# A helical minibinder against a bacterial CRP/FNR family regulator

The binder covers one face of a long target helix, together with a shorter helix, its adjoining loop and nearby strands. This surface belongs to a bacterial anaerobic regulatory protein of the CRP/FNR family of transcriptional regulators.

Target sequence: MAARKLSPKTRSNTTGVPSKRSFSGILPNLPIQFSESLLANAKPQSLAEREVLFEAGDVADGCYRLEQGLLKVSIASPQGDERILTILGPGSIVGELAIIDGLPRSATVVAIRDCKLSYMGREAFVSCLREYPEIYSDLVSTLVSRLREADNAMAAASFLSVKARVARALLELAEHLGRETESGRIVILHKIRQSDIAAMAGVARENVSRTLTELKGRGLIG

Starting binder, 83 residues: MREYYERELFLDEVAKRIAELAKKGVSTDDILELLIMLARLERARAAQIASGGGDPELDELTRSLRREIREKIKEIEEKMKKQ

Backbone model:
């Protein structure tokens, strides 16, 4: 039997307000020094806006570093709805889980904006890990950061109202797509789809539309 | 909220302990095994997000994976003390 013995539950009922700092601050980038080692055998690749890099279930033979642009990482709910797990910006590694554990792609990855990527084959990636052990720290940090994002998303679903979840998704997108003006406003330089906001927030699209209308009426967004 | 707090403590603990192992020169095979376990935990957490939570099998799987990660870290720490 390959399965481990099931552990006793330690669950308890809890109340509280989840942290909001994860909206923005924990998407790790590999340092340029370590990235040079990975990129020595990398092949450049372009991906147009809305183009699919790979789908969940695909056989994997390599991973990517995002050099320019923005990617969304998503999975289907049991009902077939898109859930966005994270947004990846330049410097991010994507597709590494399948290379690390040898299983098919865990998620679907799509360009939100035109992207430039560096592709690294499985053998080159694994060789680099063995040759440059300092990379392990960065990979652990990346995986821990993504696990924390997952925990924060689950907490948001449990504790935040629909409106708060939509607002949280907007703040996360603003961090990746926005530019702060002299007045302190954040201007989003790329059109955001309401369907992506819904997928990030885990809510129906009509809730996004209603919330956006309400926030515009309060002068909180343009 | 107790479960959220416990998961947050788990991540802080794991990050700190693995960073210490890396400074001490943990073997390539040991750290790769830890990375594999973390990747599997990430897959299980993603499935929980997609399902909206409340799946007892996924809940038990994630608890089991967290326990296994702690046990593996402890094994490595003990092995390195004897060297």
């Amino acid at each position: 039997m390959a399965a481990r013995k099931l552990s006793p539950k330690t669950r308890s009922n809890t109340t509280g307000v989840p942290s909001k700092r994860s909206f923005s601050g924990i998407l790790p980038n590999l340092p340029i020094q370590f990235s040079e080692s990975l990129l020595a055998n990398a092949k450049p690749q372009s991906l147009a806006e809305r183009e699919v890099l790979f789908e969940a279930g695909d056989v994997a033979d390599g991973c990517y570093r995002l050099e320019q642009g923005l990617l969304k990482v998503s999975i289907a709910s049991p009902q077939g709805d898109e859930r966005i797990l994270t947004i990846l910006g330049p410097g991010s590694i994507v597709g590494e889980l399948a290379i690390i554990d040898g299983l098919p792609r865990s998620a679907t990855v799509v360009a939100i904006r035109d992207c430039k990527l560096s592709y690294m084959g499985r053998e080159a990636f694994v060789s680099c890990l063995r040759e440059y052990p300092e990379i392990y720290s960065d990979l652990v940090s990346t995986l821990v950061s993504r696990l924390r994002e997952a925990d924060n998303a689950m907490a948001a679903a449990s504790f935040l109202s629909v409106k708060a979840r939509v607002a949280r998704a907007l703040l996360e997108l603003a961090e990746h797509l926005g530019r702060e003006t002299e007045s302190g406003r954040i201007v989003i330089l790329h059109k955001i789809r309401q369907s992506d906001i819904a997928a990030m927030a885990g809510v129906a699209r009509e809730n996004v539309s209603r919330t956006l209308t309400e926030l515009k009426g309060r002068g909180l967004i343009g | 909220m107790r479960e959220y707090y416990e998961r947050e403590l788990f991540l802080d603990e794991v990050a700190k302990r693995i960073a210490e192992l890396a400074k001490k020169g943990v073997s390539t095979d040991d750290i790769l095994e830890l990375l594999i376990m973390l990747a599997r935990l990430e897959r299980a957490r993603a499935a929980q997000i997609a399902s909206g939570g409340g799946d007892p099998e996924l809940d038990e799987l994630t608890r089991s994976l967290r326990r296994e990660i702690r046990e593996k870290i402890k094994e490595i720490e003990e092995k390195m003390k004897k060297q």

All structures and outcomes here come from computation, and none from experiment. Each design is built on and compared with the baseline, the best binder up to that point. Residues belong to the binder unless labelled as the target's.

## Around target D101, R130 and V140

The first design carries E3R/R43I/E60H. E3 and E60 make no lasting contact, while R43, on binder helix 2, forms a salt bridge with target D101, lies against target L103 and S106, and hydrogen-bonds to the backbone of target P104. The predicted binding outcome, relative to the baseline, is a large loss. I43 reaches only target S106. A short hydrocarbon side chain can supply neither polar interaction, which probably explains the drop.

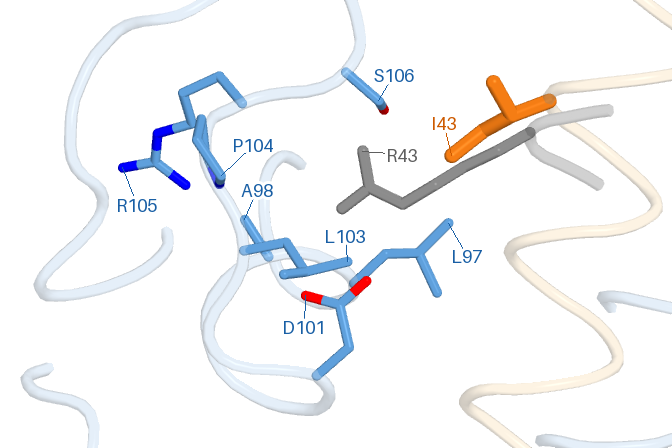
R43I near target D101, P104 and S106, with the old side chain gray, the new one orange and target residues blue. Each close-up shows one of several predicted models, with close polar atoms joined by dashes; the description keeps to bonds found in a majority of the models.

In E3I/I18Q/D29T, the interface residues replaced are I18, which rests on target V140 from helix 1, and D29, which pairs with target R130 from helix 2. This variant's modelled bond with the target is weaker than the baseline's. Q18 touches target S137 and V140, but T29 loses contact. Either the missing salt bridge or an amide beside a hydrophobic valine could be responsible.

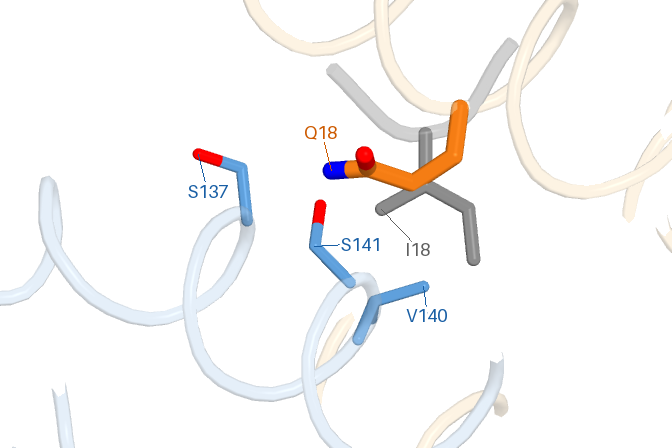
I18Q beside target S137, V140 and S141.

D12V/R43K/E68D changes R43 again, along with D12, a salt-bridge partner of target R148, and the noncontacting E68. Expected consequence: greatly weakened binding. K43 keeps the bridge to target D101 but loses target L103 and the backbone hydrogen bond, and V12 only grazes target R148. Charge alone may be insufficient at position 43, although the loss at position 12 confounds that reading.

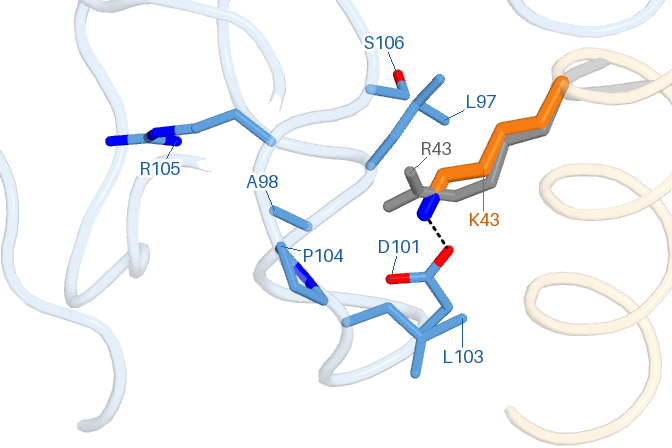
R43K among target D101, L103, P104 and S106.

R43A/E60Q trims the loop-binding arginine to a methyl group and alters a helix 3 position outside the interface. Against the baseline, the computed result is a large loss. A43 merely brushes target S106. The three replacements at position 43 come with different companion substitutions, so their shared outcome points to a need for arginine's reach and hydrogen-bonding guanidinium group.

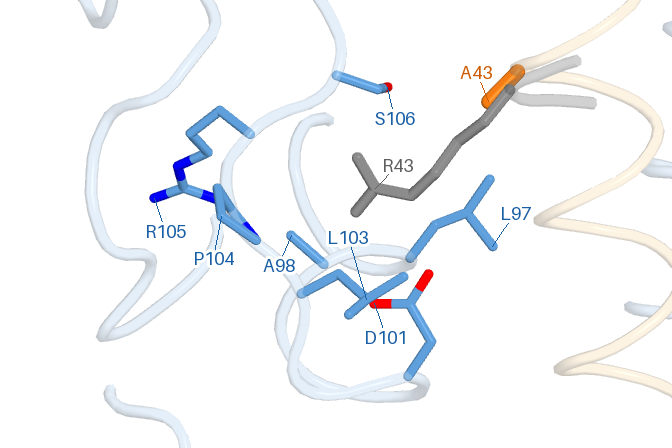
R43A facing target D101, P104 and S106.

## Around target D151 and M154, and binder helix 3

R2K/R45F replaces R2, which has no stable partner, and R45, which lies on target L147 and forms a salt bridge with target D151. The variant is predicted to bind about as strongly as the baseline. F45 contacts target L147, A150 and M154, and E42 gains a salt bridge to target R146. These additions plausibly offset the lost ion pair.

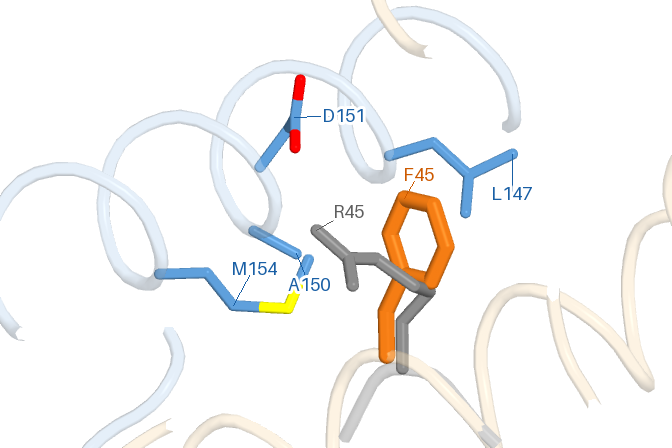
R45F beside target L147, A150, D151 and M154.

R67Q/E68L alters two helix 3 residues, neither in sustained contact with the target. Modelled consequence: binding roughly preserved. Q67 and L68 find no partners either, which probably explains the tolerance.

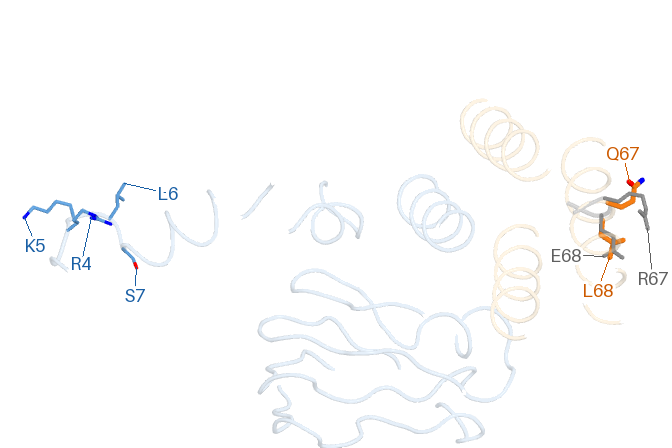
R67Q/E68L shown with target R4, K5, L6 and S7.

Y4W/L11N/I49L spans both contacting helices. Y4 hydrogen-bonds to target N152, L11 sits against target V144, L147 and R148, and I49 touches target L85, A150 and M154 while making a backbone hydrogen bond to target R83. Compared with the baseline, the predicted outcome is a loss. W4 disengages, N11 scarcely reaches target R148, and L49 lacks the hydrogen bond. M1, R7 and E8 also lose contacts, suggesting that the start of helix 1 loosens, though no single substitution can be blamed.

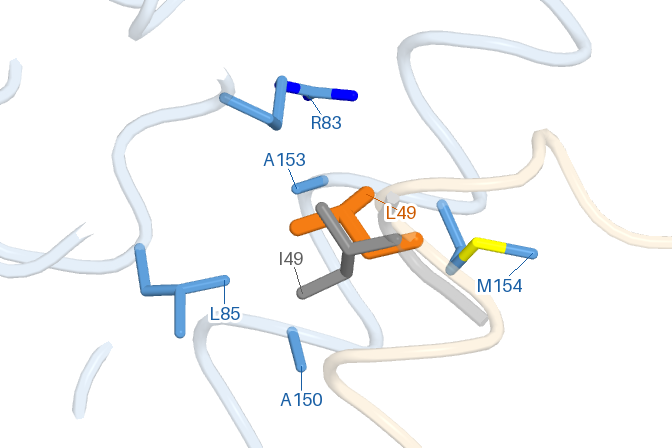
I49L among target R83, L85, A153 and M154.

R7W/R63E replaces R7, which leans on target D151 from helix 1, and the noncontacting R63. In this variant, the computed association is weaker than in the baseline. W7 still touches target D151, so the contacts offer no clear explanation. Removing positive charge near that aspartate is one possibility.

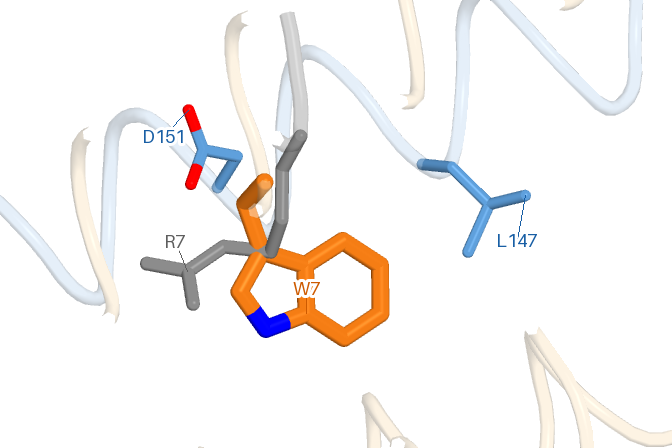
R7W near target L147 and D151.

R2K/R45W repeats the lysine substitution and puts an indole where R45 meets target L147 and D151. Predicted consequence: weakened binding. W45 touches target L147, A150, D151 and M154. The earlier R2K/R45F design differs only here, so the difference lies with tryptophan, whose larger ring may fit too poorly to repay the lost salt bridge.

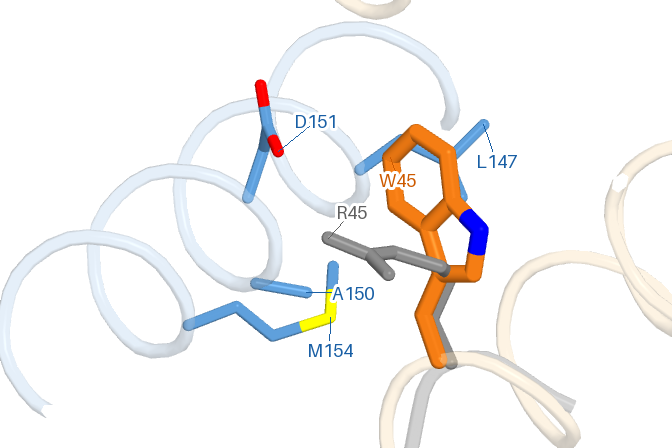
R45W against target L147, A150, D151 and M154.

R45F/E60A also removes the bridge to target D151, alongside a change at the noncontacting E60. With the baseline as reference, the expected binding outcome is a wash. F45 again meets target L147, A150 and M154, and E42 again pairs with target R146, consistent with an even trade.

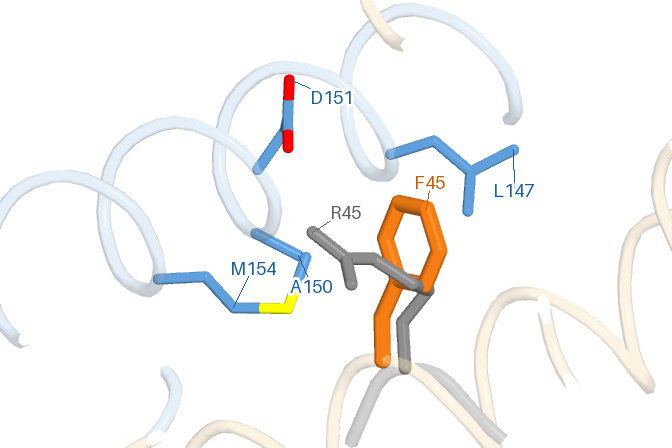
R45F with target L147, A150 and M154.

## Around target R148, P78 and R83

A15E/S51F changes A15, which just skims target V144 from helix 1, and S51, which touches target P78 from helix 2. The variant's predicted bond with the target is stronger than the baseline's, and it becomes the new baseline. E15 hydrogen-bonds to target S141, lies along target V144 and joins E8 and D12 in pairing with target R148. F51 stays on target P78. The added polar contacts are a likely cause, but aromatic rings also stack well on proline, and the two effects are not separated.

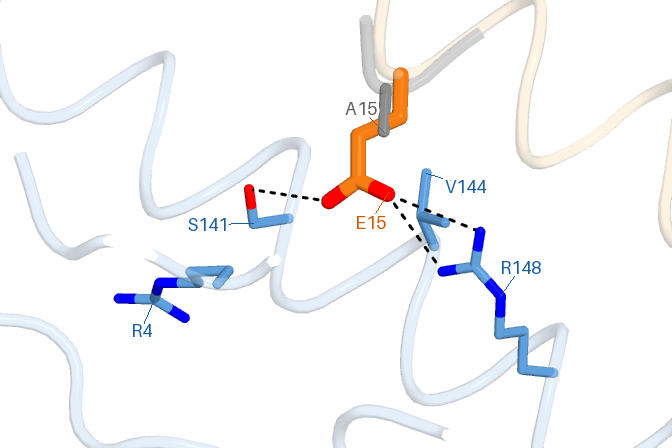
A15E beside target S141, V144 and R148.

On that background, R7Q/I49M replaces the arginine beside target D151 and the isoleucine between target L85 and M154. Computed consequence: weakened binding. Q7 still touches target D151, while M49 keeps the backbone hydrogen bond and exchanges target A150 for A153. With contacts so similar, the cause is uncertain; lost charge at position 7 or lost β-branching at position 49 would each fit the earlier designs.

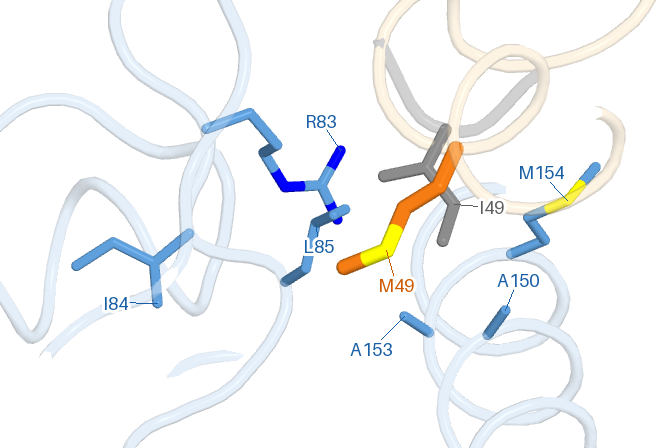
I49M among target R83, L85, A150 and A153.

## Binder helix 2 across target I100, L97 and L147

I36L/L41Q alters I36, which contacts target I100 and D101, and L41, which contacts target L147. Set against the baseline, the modelled outcome is a loss. L36 retains only target D101, and Q41 remains beside target L147. Both changes plausibly erode hydrophobic packing, one through shape and the other through polarity.

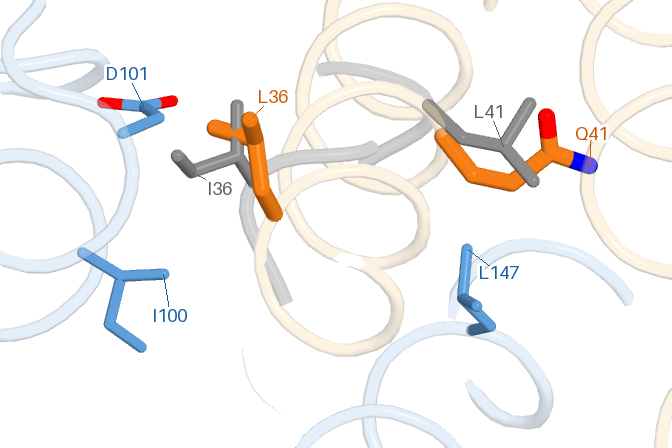
I36L/L41Q with target I100, D101 and L147.

I36W/E42F places rings at that same isoleucine and at E42, which lies against target L97 and R146. This variant is expected to hold the target about as tightly as the baseline does. F42 adds target L85 and L147, but W36 loses target I100, A46 loses target L85, and I49 loses its backbone hydrogen bond. Gains and losses may cancel, and neither substitution is kept.

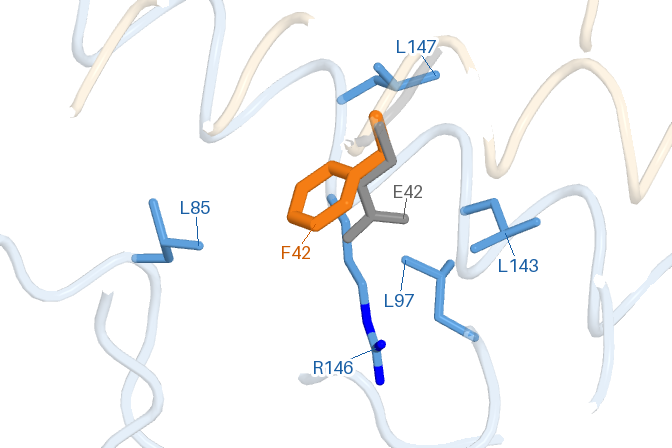
E42F among target L85, L97, R146 and L147.

E42Y/R45F/A46I changes three neighbours: E42 on target L97 and R146, R45 bridging to target D151, and A46 on target L85. Predicted consequence: strengthened binding, so all three are carried forward. Y42 adds target L147, F45 covers target L147, A150, D151 and M154, and I46 reaches target I75, L85 and S106. Together they appear to form a continuous nonpolar patch. Earlier R45F designs are neutral, suggesting that the gain involves position 42, position 46 or the combination.

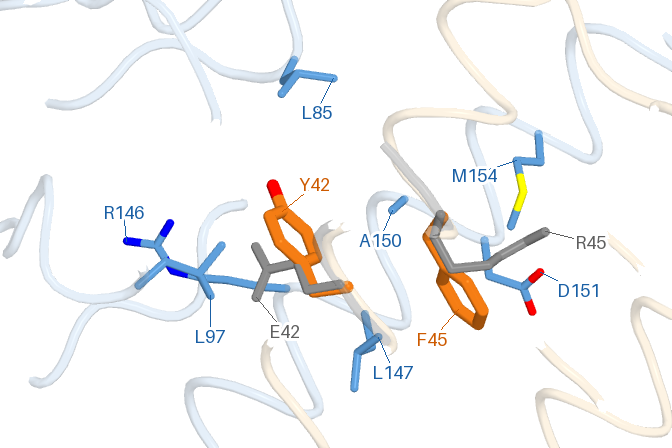
E42Y/R45F against target L97, R146, L147 and M154.

Y42G/F45M removes both of those rings from around target L147. Relative to the updated baseline, the computed binding outcome is a loss. M45 keeps the same partners as F45, whereas G42 hardly reaches target L147 and I46 loses target S106. The space vacated by tyrosine and glycine's low helix propensity are likely causes, though methionine may contribute.

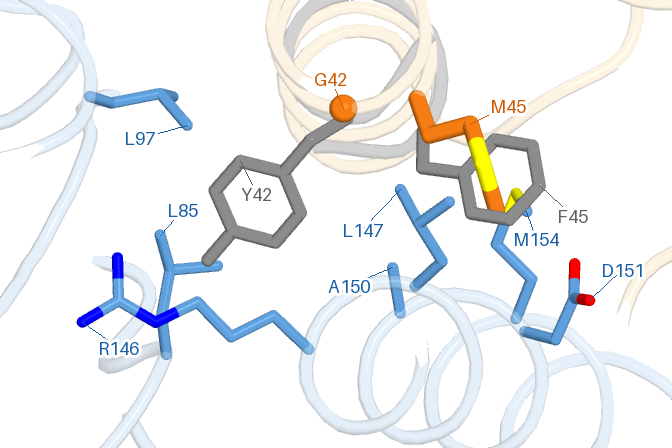
Y42G/F45M beside target L97, R146, L147 and M154.

## The whole interface

The best design overall carries A15E/E42Y/R45F/A46I/S51F. It is predicted to bind better than the starting binder, and its interface is modelled with confidence.

Final sequence: MREYYERELFLDEVEKRIAELAKKGVSTDDILELLIMLARLYRAFIAQIAFGGGDPELDELTRSLRREIREKIKEIEEKMKKQ

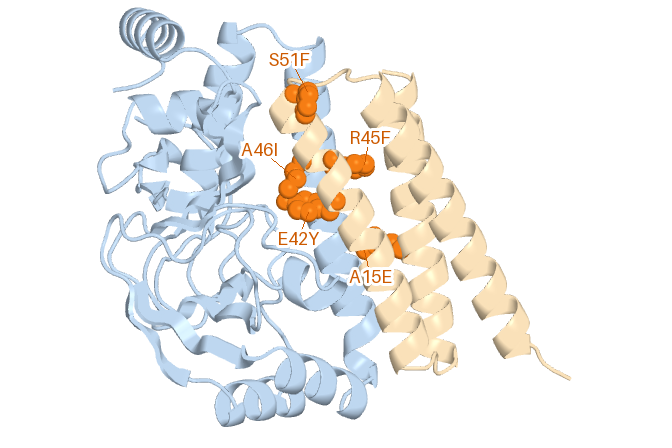
The final complex, with the target pale blue, the binder pale orange and side chains that differ from the start as orange spheres.

On helix 1, the predictions favor acidic residues at positions 8, 12 and 15 around target R148, with hydrophobic L11 and I18 along the long target helix. They also support keeping Y4 by target N152 and R7 by target D151.

On helix 2, the clearest preference is for arginine at position 43, engaging both target D101 and the adjoining loop backbone. Around it, the predictions favor Y42, F45 and I46 as a group, with isoleucine at 36 and 49, leucine at 41, D29 opposite target R130 and F51 on target P78. Most of these preferences rest on combined substitutions, so individual shares remain uncertain.

The predictions argue against replacing R43, even with lysine, putting polar amides at positions 11, 18 or 41, using tryptophan at 4, 7 or 45, and leaving position 42 without a side chain. Overall, they favor closely fitting nonpolar side chains near target L85, L97 and L147, with the salt bridges to target D101 and R148 intact.